The target is an MBG domain-containing protein from Pseudomonas aeruginosa.

Target sequence: ALLNVIADAKTKVYGDADPSLTYQVSGLKNGDTAGAVLNGGSLSRVAGENVGVYGINQGDLALNSGNYDLSYQGNNLTSA

Starting nanobody (VHH), numbered sequentially along the chain: EVQLVESGGGLVQPGGSLRLSCAASGFTFSTAGMAWFRQAPGKEREGVSGILTINGATYYADSVKGRFTISSDNAKNTVYLQMNSLRPEDTAVYYCARNSTDLAITLDEKDYAYWGKGTLVTVSS

The two are predicted to dock like this:
């Protein structure tokens, strides 16, 4: 089955600490939970502190189940 | 080898429009952070706009918001800058640049490792 993980867009003010990176999960089947089918890993983002736009990557988030195929759709951290 | 070739510059009257193109080669375009910078006579080079080619996310300098639109055509490895409502202060050499880091754009020229030779835009009566 196809499991979709879509990163949430994030913003920060230049100089502030990064917000926590979060995502949405869809395509769970048979009462499975995101916590059971994913490995508890974290998203990451492209390094940099200048004002700009930085991609949010899958990081070490991965499947913990052989019943799914993972489709990751990234998003951006905007520093303004 | 990385090549960035700008075109589309020229002379235009105030209030007019131009579209700049940047043909890119020598790197993976689909994950690039691409940007336009400009340098007017006697001034430091400044960032104009950037785009993440993977998803079309953009960033604009305040001075051009609402007048300029950056876009890309990933099939053609080309970045565009549509410049509308041009003003004399937009007169500059415009440079296409690629961020040293994939999936990032900023308006700080120090984040960009590869540069085109530039195309001149003159806005004058």
């Amino acid at each position: 089955a196809l499991l979709n993980v879509i990163a949430d867009a994030k913003t920060k003010v230049y100089g502030d600490a990064d917000p926590s990176l979060t995502y949405q999960v869809s395509g769970l089947k048979n009462g499975d939970t995101a916590g059971a089918v994913l490995n508890g890993g974290s998203l990451s983002r492209v390094a940099g502190e200048n004002v700009g736009v930085y991609g949010i990557n899958q990081g070490d988030l991965a499947l913990n189940s052989g019943n799914y195929d993972l489709s990751y759709q990234g998003n951006n951290l905007t520093s303004a | 080898e990385v090549q960035l070739v700008e075109s589309g510059g020229g002379l235009v009257q105030p209030g007019g429009s131009l579209r700049l193109s940047c043909a890119a080669s020598g790197f993976t375009f689909s994950t690039a952070g691409m940007a336009w910078f400009r340098q007017a006579p006697g001034k430091e080079r400044e960032g104009v706009s950037g785009i993440l080619t993977i998803n079309g996310a953009t960033y604009y300098a305040d001075s051009v918001k609402g007048r300029f639109t950056i876009s890309s055509d990933n099939a053609k490895n080309t970045v565009y800058l549509q410049m509308n409502s041009l003003r004399p202060e937009d007169t500059a050499v415009y440079y296409c640049a690629r961020n040293s880091t994939d999936l990032a754009i900023t308006l700080d020229e120090k984040d960009y490792a590869y540069w085109g030779k530039g195309t001149l835009v003159t806005v004058s009566s």

All structures and effects described here are computational predictions, and none has been checked by experiment.

## Step 1: A57L

Replacing A57 with leucine in the binder's CDR2 makes predicted binding much weaker. The alanine only grazes target V53 and N76, and with leucine there the complex cannot be modelled reliably. There may be too little room for a large, branched side chain. The starting design remains the template.

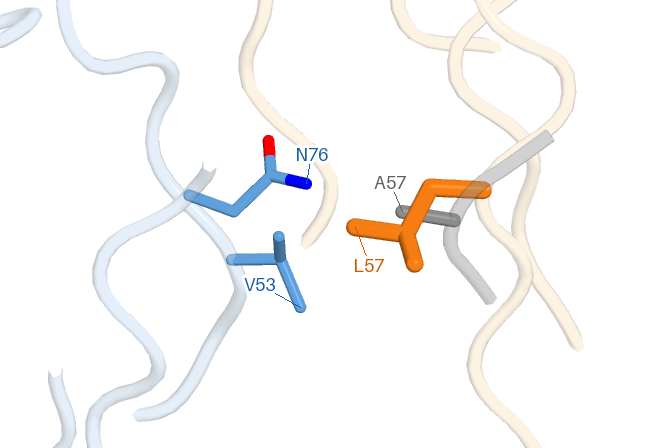
A57L beside target V53 and N76, with the old side chain in gray, the new one in orange and the target's residues in blue. Dashes in these pictures mark polar contacts in a single prediction; the text counts only contacts that most of the models share.

## Step 2: T101Q

With T101Q in CDR3, predicted binding is stronger. The short threonine hardly reaches V46, in a target loop. Glutamine rests against that valine and also forms a hydrogen bond to the backbone of target A47. Its methylene groups suit a nonpolar neighbour, while its terminal amide suits an exposed peptide group, and this combination probably explains the gain. The variant becomes the template.

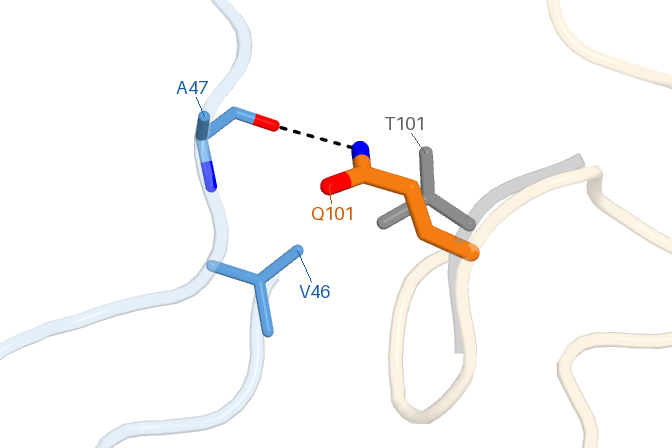
T101Q with target V46 and A47.

## Step 3: A104I

The CDR3 replacement A104I weakens predicted binding sharply. Alanine sits against target Y54, and isoleucine extends that contact to target V46. Elsewhere, binder Q101 loses its hydrogen bond to the A47 backbone, while binder N55 regains a hydrogen bond to target N76 that it had in the starting design. The larger side chain may crowd the space Q101 uses beside V46, at a cost the added contacts do not repay. A104 stays.

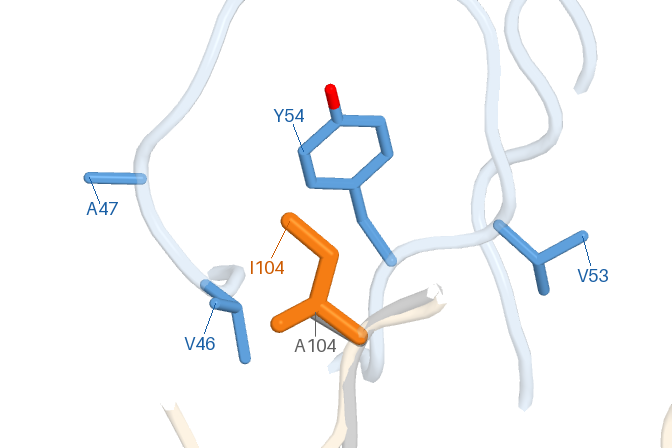
A104I among target V46, A47, V53 and Y54.

## Step 4: D108Y

Predicted binding is essentially unchanged by D108Y in CDR3. The aspartate forms a hydrogen bond with N50, in a target loop, whereas tyrosine simply lies against the same residue. Either that bond is worth little or the aromatic contact makes up for it. The template keeps D108.

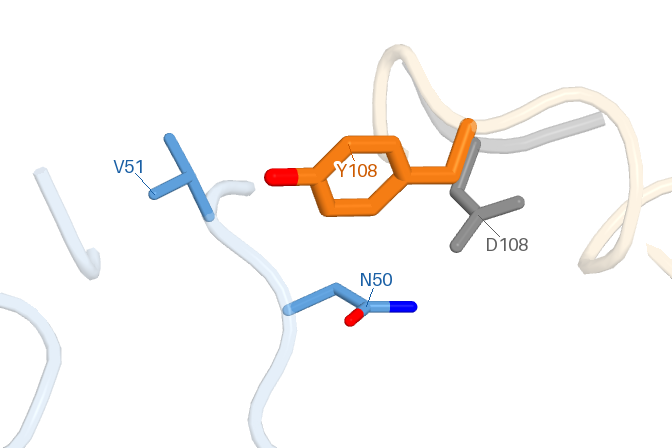
D108Y next to target N50 and V51.

## Step 5: Q101N

Q101N in CDR3 gives far weaker predicted binding. Glutamine contacts target V46 and bonds to the A47 backbone, but the asparagine variant has no dependable placement on the target. Asparagine offers the same amide on a side chain one methylene shorter, which suggests that reach matters as well as the functional group. Q101 is retained.

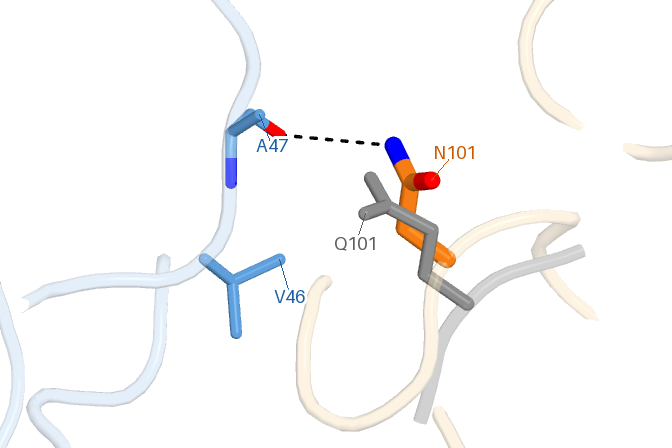
Q101N near target V46 and A47.

## Step 6: D108N

Changing D108 to asparagine leaves predicted binding about where it was. The side chain keeps its size and loses its charge, and its hydrogen bond to target N50 gives way to simple contact. Together with the tyrosine result, this suggests that neither the charge nor the bond is essential at this CDR3 position. The template is unchanged.

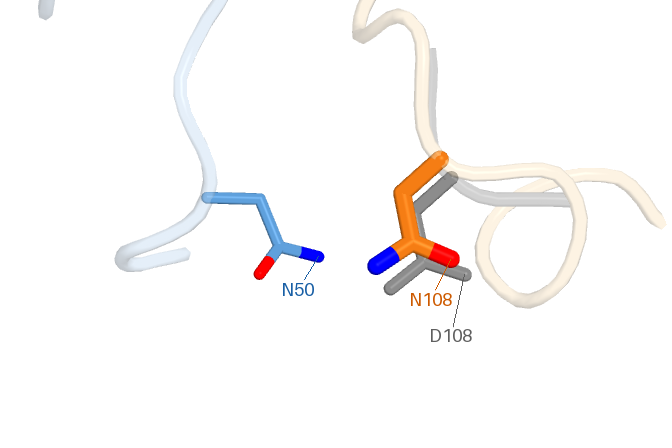
D108N beside target N50.

## Step 7: L52E

Predicted binding is much weaker after L52E in CDR2. Leucine makes a hydrophobic contact with V53, on a target strand, and with glutamate the modelled arrangement becomes uncertain. A carboxylate pressed against valine would give up water without gaining a polar partner, a likely reason for the loss. L52 stays.

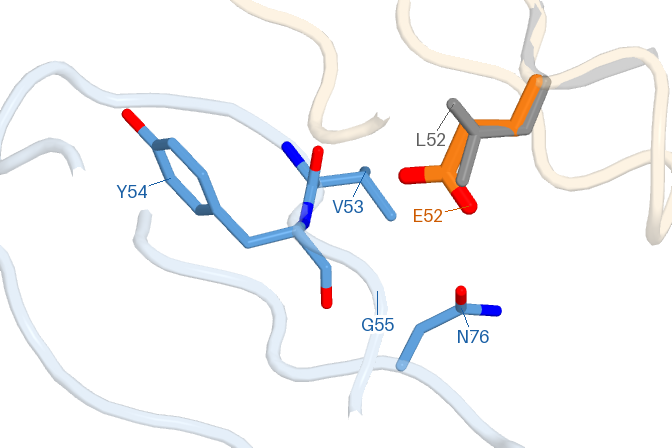
L52E laid onto the earlier design's pose, with target V53, Y54, G55 and N76.

## Step 8: D111N

The replacement D111N in CDR3 makes predicted binding weaker. Both aspartate and asparagine form a hydrogen bond to target N50, so the contacts alone do not explain the difference. A charged carboxylate may be the better acceptor for the N50 amide, or may help hold CDR3 in shape. The template keeps D111.

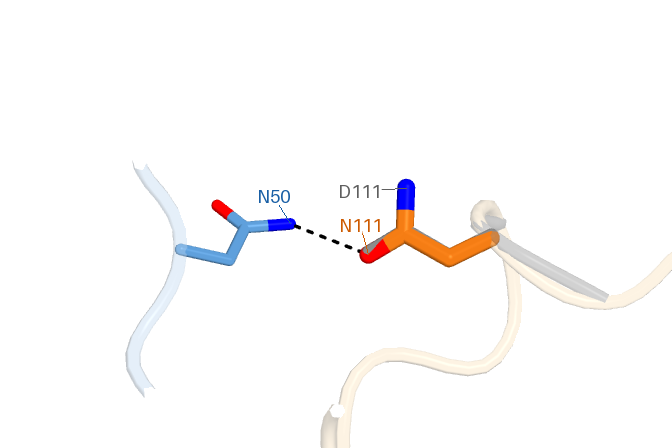
D111N with target N50.

## Step 9: A57G

A57G in CDR2 has no appreciable effect on predicted binding. Removing the methyl group ends the faint contact with target V53 and leaves the one with target N76, while nearby binder N55 picks up a hydrogen bond to N76. With alanine and glycine both tolerated and leucine not, position 57 seems mainly to need a small residue. A57 is kept.

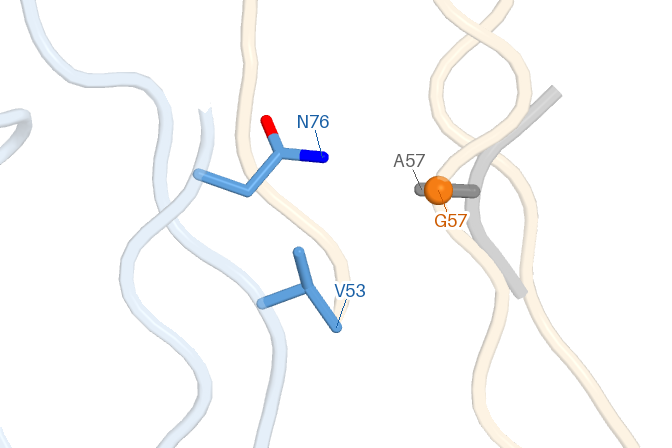
A57G near target V53 and N76.

## Step 10: A104S

Serine in place of A104 in CDR3 yields weaker predicted binding. The alanine methyl rests on target Y54, whereas serine only brushes V46, V53 and Y54 and finds no hydrogen bond with them. A hydroxyl is probably a poor match for these largely nonpolar surroundings. Given the isoleucine result, the site appears to favor a side chain that is both small and nonpolar, and A104 remains.

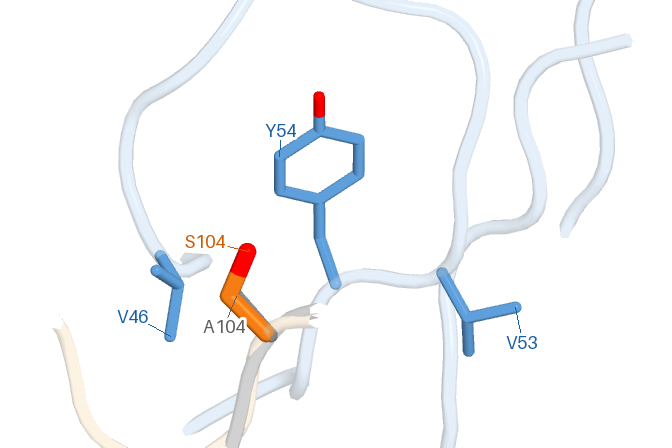
A104S among target V46, V53 and Y54.

## Step 11: N55D

N55D in CDR2 strengthens predicted binding. In the template, the binder's asparagine makes only marginal contact with N76, on a target strand, while aspartate forms a hydrogen bond to it. The N55 bond has come and gone between variants, so a carboxylate of the same length may be a steadier acceptor for the target's amide. This design, carrying T101Q and N55D, is the new template.

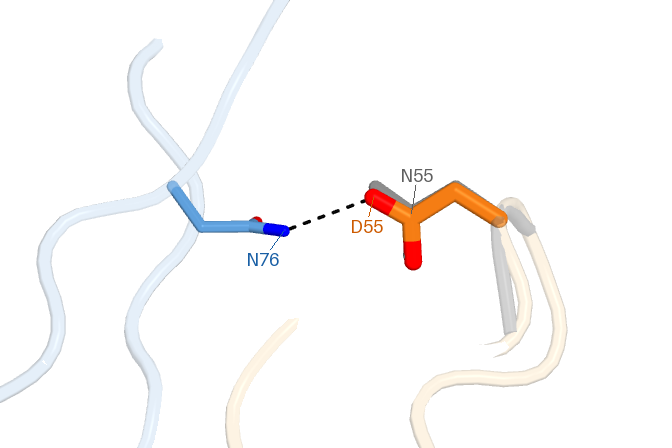
N55D beside target N76.

## Step 12: Q101I

With Q101I in CDR3, predicted binding is considerably weaker. Isoleucine preserves the contact with target V46, but its side chain cannot form the hydrogen bond to the A47 backbone. Hydrophobic contact alone therefore seems insufficient. Of the residues tried here, only glutamine combines a polar tip with the apparent reach to use it, and it stays in the template.

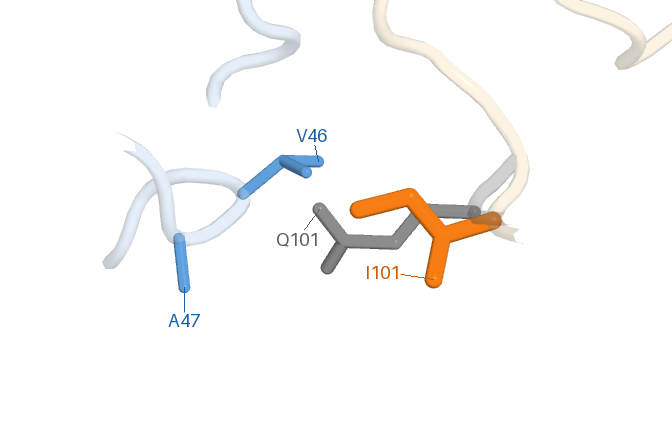
Q101I with target V46 and A47.

## Step 13: Y59R, I105L and D111N

Making Y59R in CDR2 together with I105L and D111N in CDR3 leaves predicted binding far weaker. In the template, Y59 lies against target V51 and V53, I105 contacts V53 and pairs with it backbone to backbone, and D111 bonds to target N50. The variant gives no trustworthy model of the complex.

D111N was already unfavorable alone. A charge beside the valines, or the loss of isoleucine's strand-favoring branch, could add to that, but these effects cannot be separated. None of the replacements is kept.

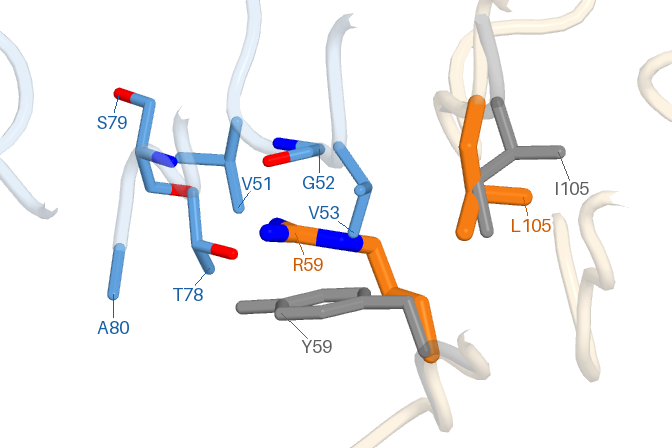
Y59R and I105L laid onto the earlier design's pose, with target residues including V51, G52 and V53.

## Step 14: L52F

Predicted binding becomes much weaker with L52F in CDR2. Leucine contacts target V53, and phenylalanine touches Y54 and N76 as well, so the loss does not come from missing contacts at this position. The rigid ring may fit awkwardly against the target's strands. Since glutamate also fares poorly, a medium-sized aliphatic side chain looks best suited, and L52 is retained.

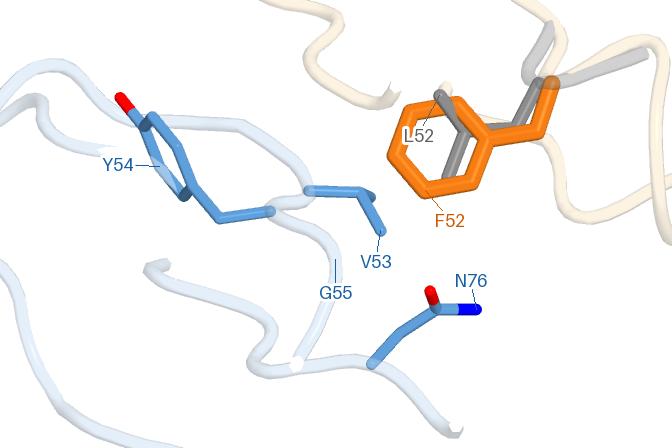
L52F against target V53, Y54, G55 and N76.

## Step 15: K110S

K110S in CDR3 makes no real difference to predicted binding. Neither lysine nor serine has a consistent contact with the target. Although its neighbour D111 belongs to the interface, position 110 seems to contribute little through either its length or its positive charge. The template keeps K110.

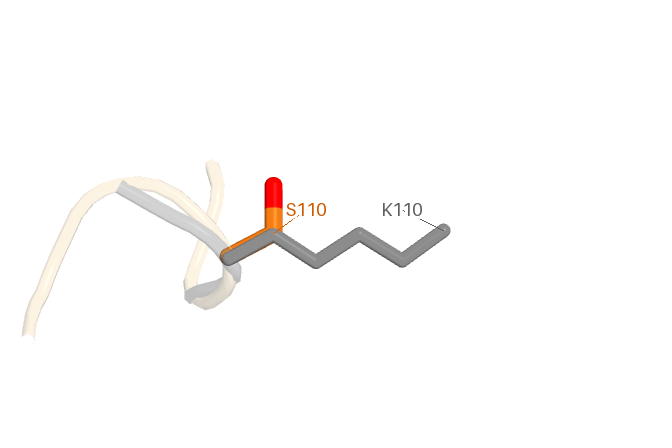
K110S, with no target residue close enough to be drawn.

## Step 16: T58N, L103R and A104D

The combination of T58N in CDR2 with L103R and A104D in CDR3 greatly weakens predicted binding. Beforehand, T58 skims target V53, L103 makes a main-chain hydrogen bond with the backbone of target G55, and A104 rests on target Y54. Afterwards, the binder's position on the target is uncertain.

A104D is a plausible contributor, because it puts a charge where both a polar and a larger residue have fared worse. No replacement in this step is tested alone, however, so the cause stays open. The template is unchanged.

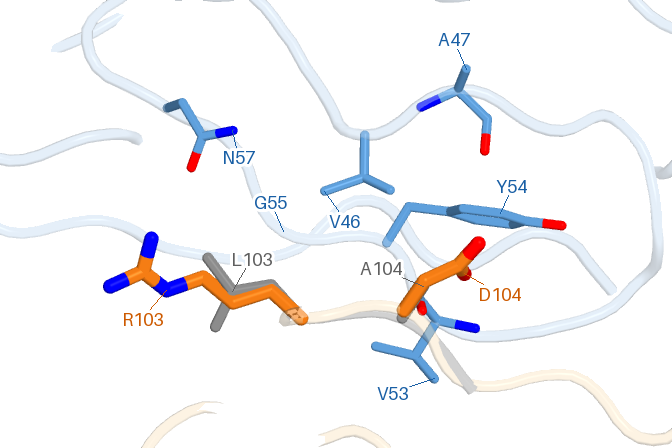
L103R and A104D laid onto the earlier design's pose, with target residues including V46, V53, Y54 and G55.

## Step 17: Y59L, L103G and D108N

With Y59L in CDR2 and L103G and D108N in CDR3, predicted binding is stronger. Leucine at 59 gives up the tyrosine's contacts with target V51 and V53 and only just reaches target G52. Glycine at 103 preserves the backbone hydrogen bond to target G55, which needs no side chain. Asparagine at 108 rests against target N50 without the aspartate's hydrogen bond.

These contacts do not account for the gain. Glycine might let CDR3 settle more easily along the target strand, and D108N was neutral in an earlier template, but no single replacement can be credited. All three pass into the new template.

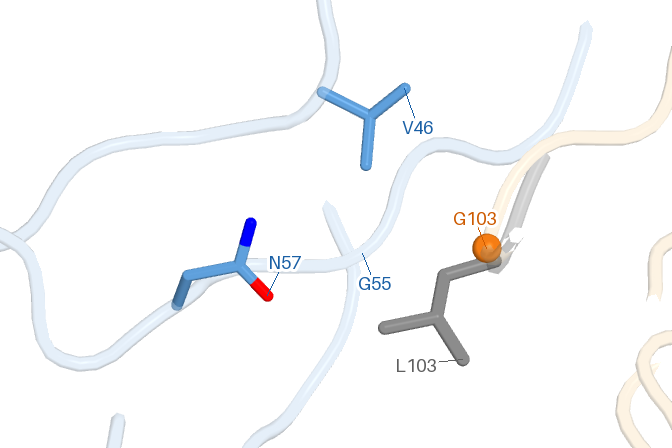
L103G near target V46, G55 and N57.

## Step 18: N108Q

Predicted binding holds about level with N108Q in CDR3. Glutamine lies against target N50 as asparagine does, and its extra methylene brings no new interaction. This fits the earlier picture of a position that accepts acidic, amide and aromatic side chains. N108 stays.

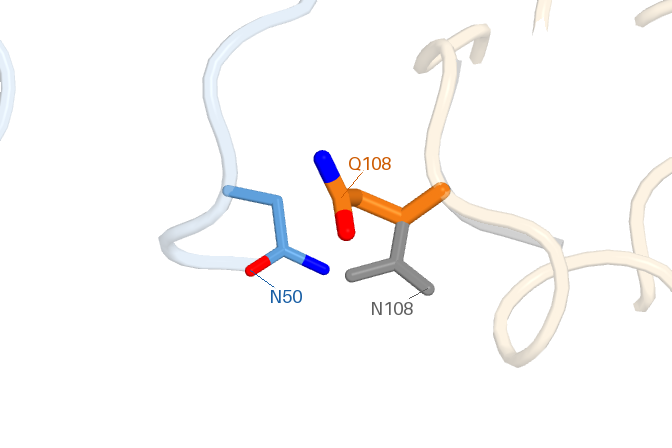
N108Q beside target N50.

## Step 19: D55E, N108S and D111G

D55E in CDR2, combined with N108S and D111G in CDR3, produces much weaker predicted binding. Glutamate at 55 still forms a hydrogen bond to target N76. Serine at 108 keeps only a slight contact with target N50, and glycine at 111 loses the hydrogen bond to N50 and has no lasting contact with the target.

Loosening the hold on N50 is a reasonable explanation, consistent with the sensitivity of D111 in step 8, though the longer acid at 55 could also contribute. The template keeps D55, N108 and D111.

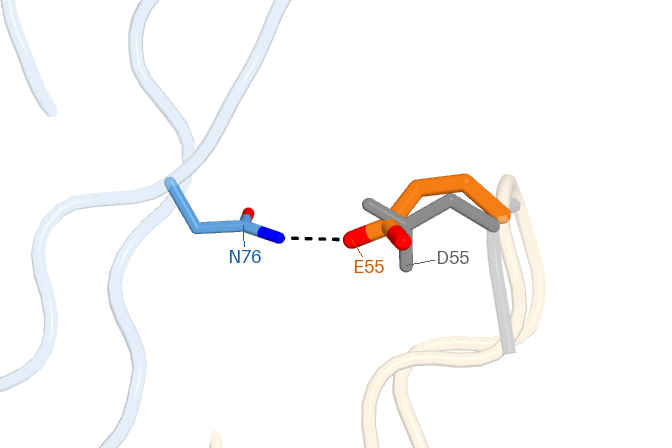
D55E with target N76.

## The resulting design

The best design is the template from step 17, which differs from the start by N55D, Y59L, T101Q, L103G and D108N. Its predicted binding is much stronger than that of the starting nanobody, and its interface is modelled with confidence.

Final sequence: EVQLVESGGGLVQPGGSLRLSCAASGFTFSTAGMAWFRQAPGKEREGVSGILTIDGATLYADSVKGRFTISSDNAKNTVYLQMNSLRPEDTAVYYCARNSQDGAITLNEKDYAYWGKGTLVTVSS

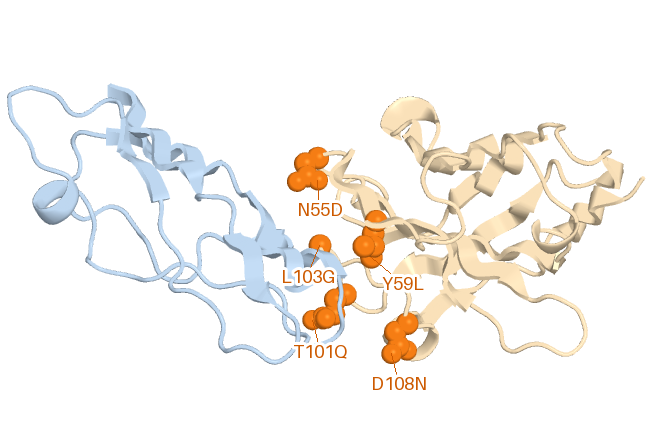
The whole final complex, with the target in pale blue, the binder in pale orange and the side chains that differ from the start as orange spheres.

## What the target wants from a binder

The predictions favor a CDR3 that runs along the target's V53 to G55 strand, with the backbone of binder G103 bonded to G55 and that of binder I105 to V53. Between them, position 104 does best with a small nonpolar side chain against target Y54. Target V53 is covered by the aliphatic side chains of binder I105 and L52.

Around this core, the predictions favor well-placed polar groups. Glutamine at binder position 101 spans target V46 to reach the A47 backbone. Aspartates at binder positions 55 and 111 bond to target N76 and N50, and each outperforms asparagine. Binder T106 and N108 also lie against N50, although position 108 accepts varied side chains. Position 110 tolerates serine, and tyrosine is not required at 59. The individual value of L59 and G103 remains unresolved.

The replacements to avoid, on these predictions, are added bulk at 57 or 104, a polar group at 104, an acid or aromatic ring at 52, a shorter or purely hydrophobic side chain at 101, and loss of the carboxylate at 111. Fit appears to matter more than the extent of contact, since both I104 and F52 touch more of the target yet give much weaker predicted binding.